# A minibinder against urease accessory protein UreE

The target was the urease accessory protein UreE from Corynebacterium.

Target sequence: MIITAIDTNIYDQPEFVEGRDVIGVRFEDLVLDKRIQRVALPGGEELGLRLNHGHPILREGDVLKADDKTVFVVEIIPTDVLVITPSDIHQMGFVAHSLGNRHLPAQFSKPGELTEKAAMIVQYDHTVVSFLDEHGIEYQRTELVPPIPFRHSGHTH

Starting binder sequence: MSLRERLIERAMEVLGLSRSVASLVVRAVERVLLFFGLPPSRLSFPSPRPRAAAAEEIREIFRRPGRPVRESEIRRALDEFEREARRAR

Predicted starting complex, target first:
């Protein structure tokens, strides 16, 4: 079975889950932007994704397949990460450029989203820790799932 | 009965939901915890930011017309989730 488009997300349309069991299909963070991939469903069935160029990155809760009793959704698994919180925009520019030169996949959060300050999030790597320590750059090693589907600016107040 | 099942029943009771939508609410709260690097198995809001994010996720699920949810109900649901998690320890 080949999926060429993802049109529904259970958090955008909560009524979609009525009468259905929600089954998470586990994706690592690094494959969320792959338009073309094979996906194994729980129960052994395999799907092909062949999404158009320019299709949005897969999100938590994206519907892969559904029938009258079941909905299979993207479930992003936790990753061992470094949450890097540079002291200012100059230091963020330095860190992002330096780690970007290593071709490390990275994600960013806005102030107030994950941490009080803006953060750069990369997979844990001891050589990255050594780099951050050498330059006195603040970070925390943790296991988390970034980004989350609901990251609206109104989540604080 | 597992912690997740008890959380679903609490959501059904406090928010007046079907099991399917209650399960979605519990899933949403668990994903918020994972975003903050907090274990869903210990469901706890050690600071205001994760709790506010969880409340926002619940609020967003019900933003559609005809399904208003009171802030007091959201607060009570989160309190019940923490209580159930403490009982499971």

All structures and binding outcomes here were predicted by a model, and none was measured in an experiment.

## Binder helix 2 and the surface beneath it

Round 1 made the swap Leu24→Val in the binder's second helix, where leucine rested against the target's Ile10, Tyr11, Pro14 and Val17. The variant was expected to be a much weaker binder than the starting design, which remained the incumbent, the best design so far. No reliable bound arrangement emerged, so contacts could not explain why the shorter side chain fared badly in this sequence.

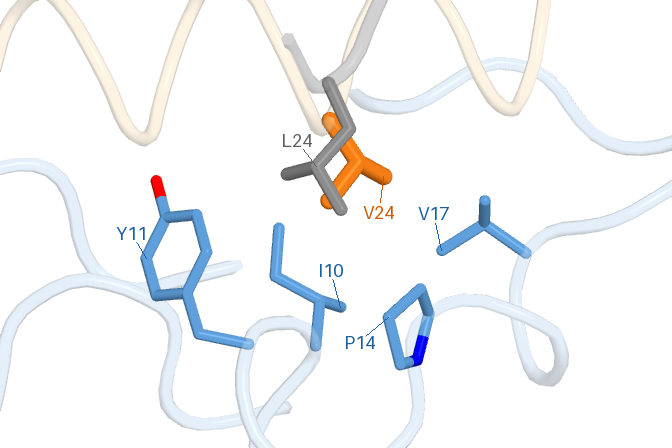
Leu24→Val, with the old side chain in gray, the new one in orange, and target Ile10, Tyr11, Pro14 and Val17 in blue. Throughout, dashed lines are the polar contacts of just the one model drawn; the description keeps to bonds found in a majority of the models.

In round 2, Ser20→Asn replaced a serine that lay against target Val17 and Glu18 and hydrogen-bonded to the backbone of Gly19. A far weaker binder was expected, and the serine stayed. The model could not place this variant with confidence. Possibly a position so close to the target's backbone had too little room for asparagine's amide.

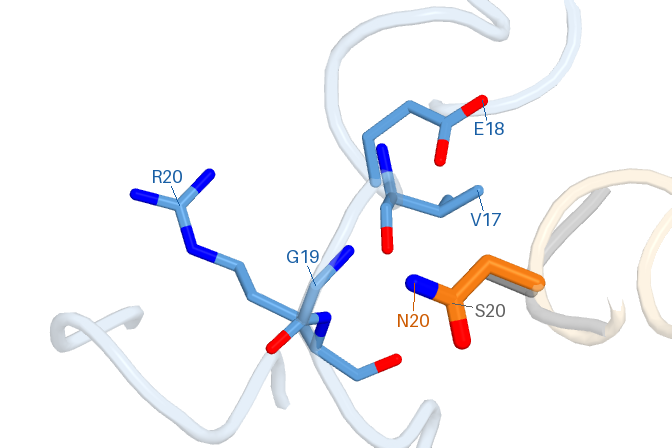
Ser20→Asn, with the variant laid onto the earlier design's pose beside target Val17, Glu18, Gly19 and Arg20.

Round 3 tried Phe36→Trp at the far end of helix 2, where phenylalanine touched Leu114 in a target loop. This design was expected to be a weaker binder and was set aside. Its position on the target was uncertain, so a poor fit of the larger indole ring was only a guess.

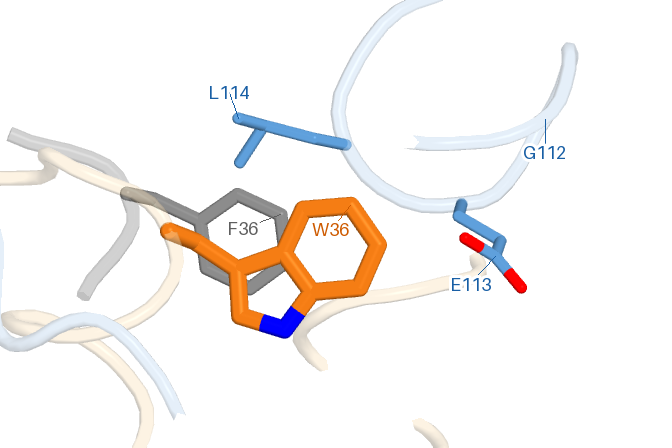
Phe36→Trp beside target Gly112, Glu113 and Leu114.

Round 4 changed the neighboring residue with Phe35→Arg. The phenylalanine had contacted the target's Leu114 and Pro147. The result was expected to be a stronger binder, and it became the incumbent. Arginine kept only the Pro147 contact and formed no salt bridge, so the contacts did not account for the gain. Its hydrocarbon stem may have served against the proline while its charged tip suited the surrounding water.

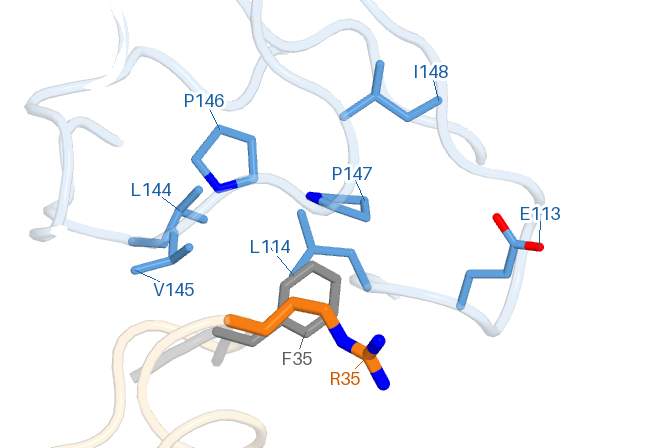
Phe35→Arg among target Glu113, Leu114 and the stretch from Leu144 to Ile148.

## The target's Pro14 patch and nearby glutamates

Round 5 introduced Ile61→Gln in binder helix 3, where isoleucine leaned on target Pro14. The variant was expected to be a much weaker binder and was dropped. Glutamine only grazed the proline. A proline ring offers a nonpolar surface, which a branched hydrocarbon probably covered better than a flexible, polar side chain.

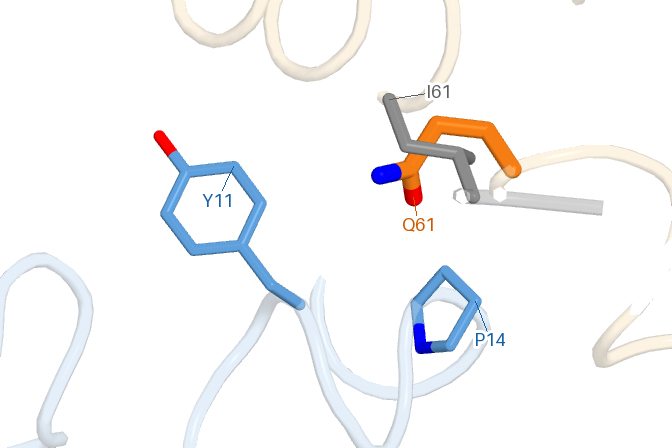
Ile61→Gln near target Tyr11 and Pro14.

The swap in round 6 was Arg31→Val, in helix 2. This arginine formed salt bridges with target Glu60 and Glu75 and a hydrogen bond to the backbone of Ile76. With valine, the design was expected to be a weaker binder, so Arg31 was retained. Valine still touched Glu60 but could make none of those polar bonds, and binder Ser20 lost its bond to target Gly19. A long, positive side chain likely suited this acidic area better.

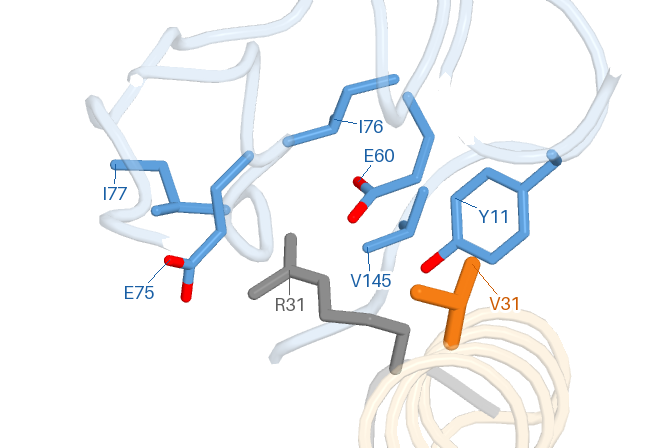
Arg31→Val with target Tyr11, Glu60, Glu75, Ile76, Ile77 and Val145.

Round 7 applied Leu24→Val to the incumbent carrying Arg35, in which the leucine again contacted target Ile10, Tyr11, Pro14 and Val17. This time a stronger binder was expected, and Val24 was carried forward with Arg35. Valine held all those contacts except Pro14, which binder Val21 picked up, suggesting a small resettling of the helix. The variants in rounds 1 and 7 differed only at position 35, so the swap's predicted effect depended on a residue about three turns away. The contacts did not reveal why.

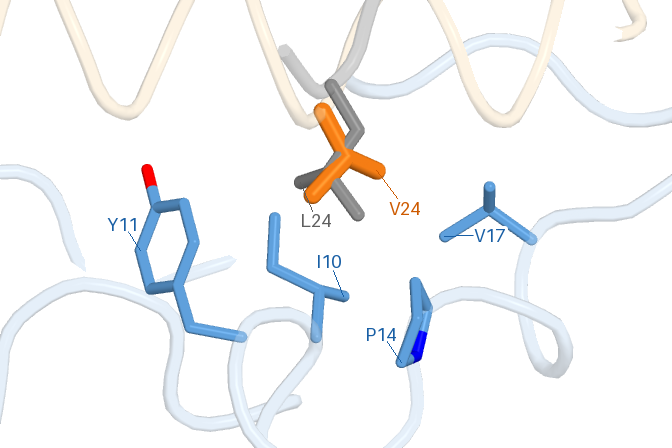
Leu24→Val against target Ile10, Tyr11, Pro14 and Val17.

In round 8, Ile61→Val shortened the helix 3 side chain that sat on target Pro14. The design was expected to be neither a stronger nor a weaker binder, and the incumbent stood. Valine still reached Pro14, while binder Arg64 gained a contact with that proline and binder Val21 lost one. Taken with round 5, this suggested that nonpolar character mattered more than exact size at position 61.

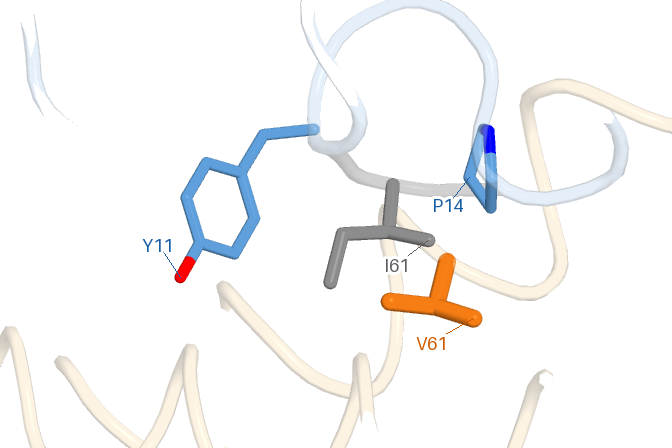
Ile61→Val near target Tyr11 and Pro14.

## Along the binding face of helix 2

Round 9 tested Leu34→Tyr. The leucine lay against target Val145, and the two residues shared a hydrogen bond between their backbones. Expected binding was about the same, so leucine remained. Tyrosine preserved both interactions and also touched target Pro78 and Glu143, while other contacts came and went elsewhere. The backbone bond required no particular side chain, which may explain the tolerance.

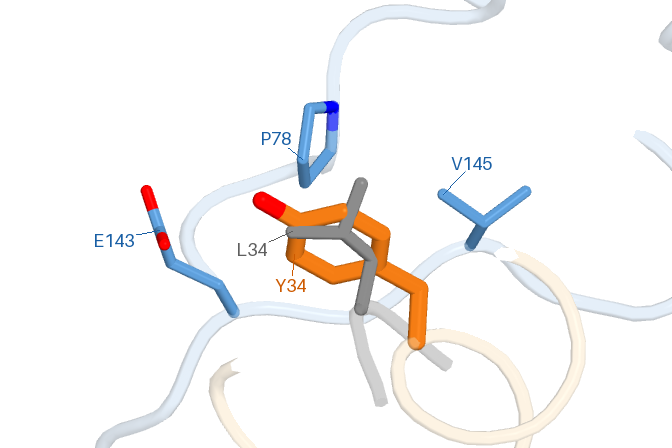
Leu34→Tyr beside target Pro78, Glu143 and Val145.

Round 10 made Val24→Ala, trimming the side chain that met target Ile10, Tyr11 and Val17. The alanine variant was expected to be a far weaker binder and was not kept. It sat differently on the target, and Ala24 had no lasting contact. A lone methyl group was probably too small to fill this hydrophobic patch.

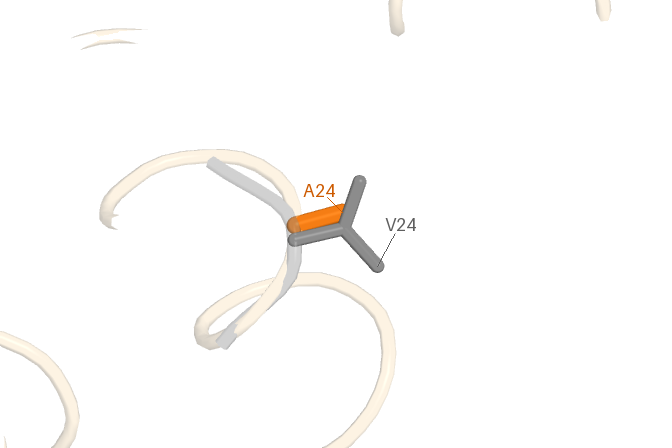
Val24→Ala, with the old binder laid onto the new pose and no target residue close enough to be drawn.

In round 11, Arg27→His replaced an arginine that lay across target Tyr11 and Val22, hydrogen-bonded to the Val22 backbone and formed a salt bridge with Glu75. The expectation was a much weaker binder, leaving the incumbent in place. Histidine hydrogen-bonded to Tyr11 and Glu75 but lost both Val22 and the salt bridge. Being shorter and mostly uncharged, it apparently could not tie these parts of the target together as arginine had.

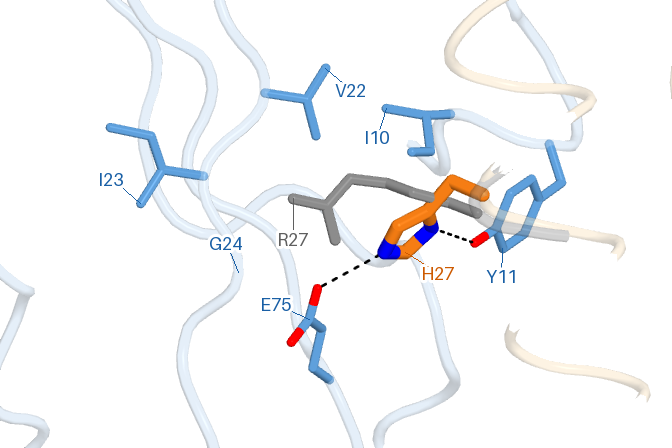
Arg27→His among target Ile10, Tyr11, Val22, Ile23, Gly24 and Glu75.

Round 12 brought Val21→Glu to a position touching target Pro14 and Glu18. This design was expected to be a much weaker binder, and valine stayed. The binder adopted another pose, in which Glu21 found no stable partner. Repulsion from target Glu18 was a plausible cause, as was the cost of placing a charge against the proline ring.

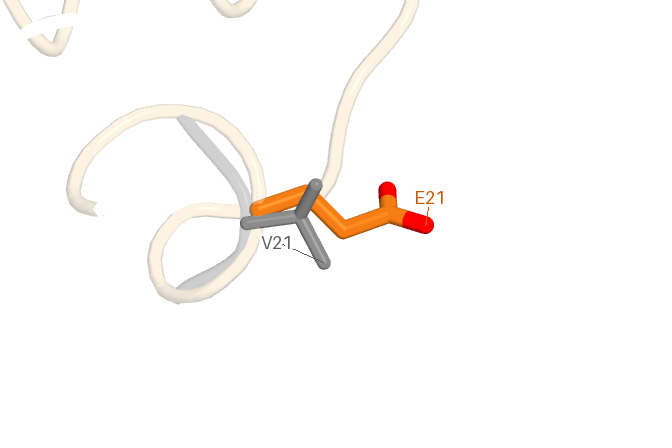
Val21→Glu, with the old binder laid onto the new pose and no target residue near enough to show.

## Around the target's Glu75

Round 13 made Arg4→His in binder helix 1, where arginine only brushed target Glu75. The variant was expected to bind about as well as the incumbent and did not replace it. Histidine made no consistent target contact, while binder Arg31 regained its salt bridge to target Glu60 and its bond to the Ile76 backbone. Position 4 seemed peripheral, with little to lose.

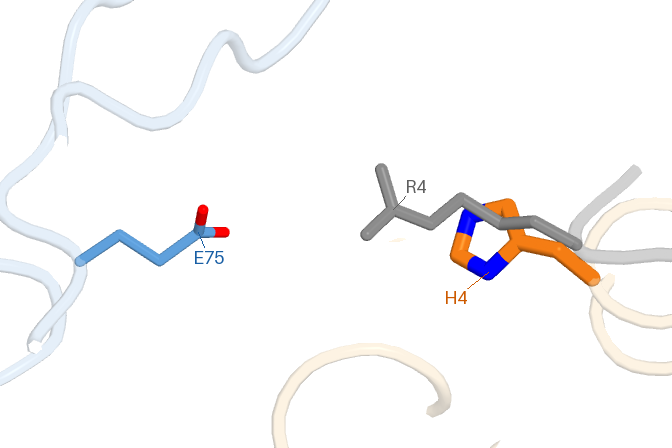
Arg4→His near target Glu75.

Round 14 tried Arg27→Tyr on the binder arginine that spanned target Tyr11, Val22 and Glu75. A far weaker binder was expected, so the swap was discarded. Tyrosine touched target Tyr11 and Val73 and hydrogen-bonded to Glu75, but like histidine it lacked the salt bridge and the hold on Val22. Both results pointed to a need for arginine's charge and flexible reach.

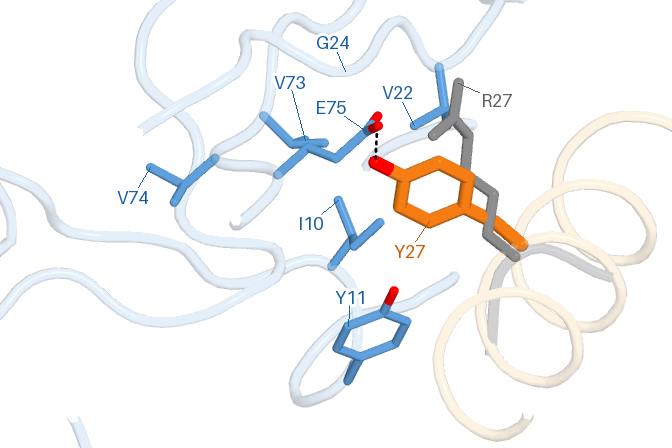
Arg27→Tyr among target Ile10, Tyr11, Val22, Gly24, Val73, Val74 and Glu75.

## Binder helix 3 and the target's Glu15

In round 15, Pro65→Leu replaced a helix 3 proline that scarcely reached target Glu15. The variant was expected to be a stronger binder and became the incumbent. Leucine settled against target Pro14 and Glu15. Binder Arg64 also met Pro14 as binder Val21 left it, and binder Arg4 formed a salt bridge with target Glu75. Since those secondary shifts had appeared without benefit in round 8, leucine's own packing was a likelier explanation. Restoring a backbone NH by removing proline may also have steadied the helix.

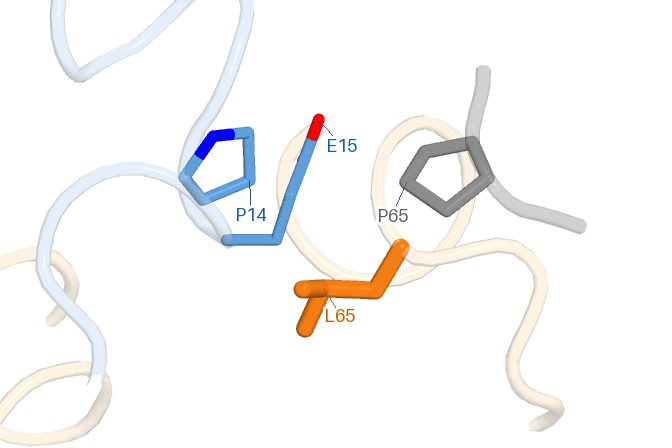
Pro65→Leu beside target Pro14 and Glu15.

## The interface as a whole

The best design overall was Leu24→Val/Phe35→Arg/Pro65→Leu. It was expected to be a much stronger binder than the start, and its interface was predicted with confidence.

Final binder sequence: MSLRERLIERAMEVLGLSRSVASVVVRAVERVLLRFGLPPSRLSFPSPRPRAAAAEEIREIFRRLGRPVRESEIRRALDEFEREARRAR

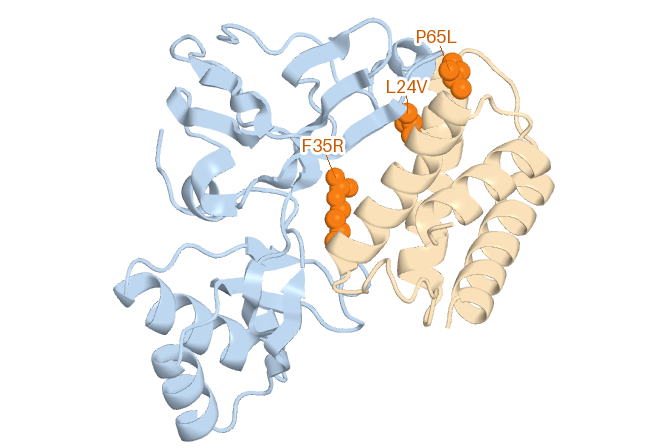
The final complex, with the target in pale blue, the binder in pale orange, and the side chains that differ from the start as orange spheres.

The predictions favored nonpolar cover for the target's Ile10, Tyr11, Pro14 and Val17. On the binder, that meant isoleucine or valine at 61, leucine at 65, and valine at 24, though valine beat leucine there only once Arg35 was present. They also favored a small serine at 20 against the target's backbone, valine at 21, and arginines at 27 and 31 facing the acidic area around target Glu75 and Glu60. At the far end of helix 2, arginine was preferred to phenylalanine at 35, while Leu34 supplied a backbone bond that tyrosine could also make. Position 4 tolerated histidine.

The binder substitutions most strongly disfavored in the predictions were asparagine at 20, a negative charge at 21, a side chain as small as alanine at 24, histidine or tyrosine at 27, and a polar amide at 61. Valine at 31 and tryptophan at 36 carried smaller but clear predicted costs and were also best avoided.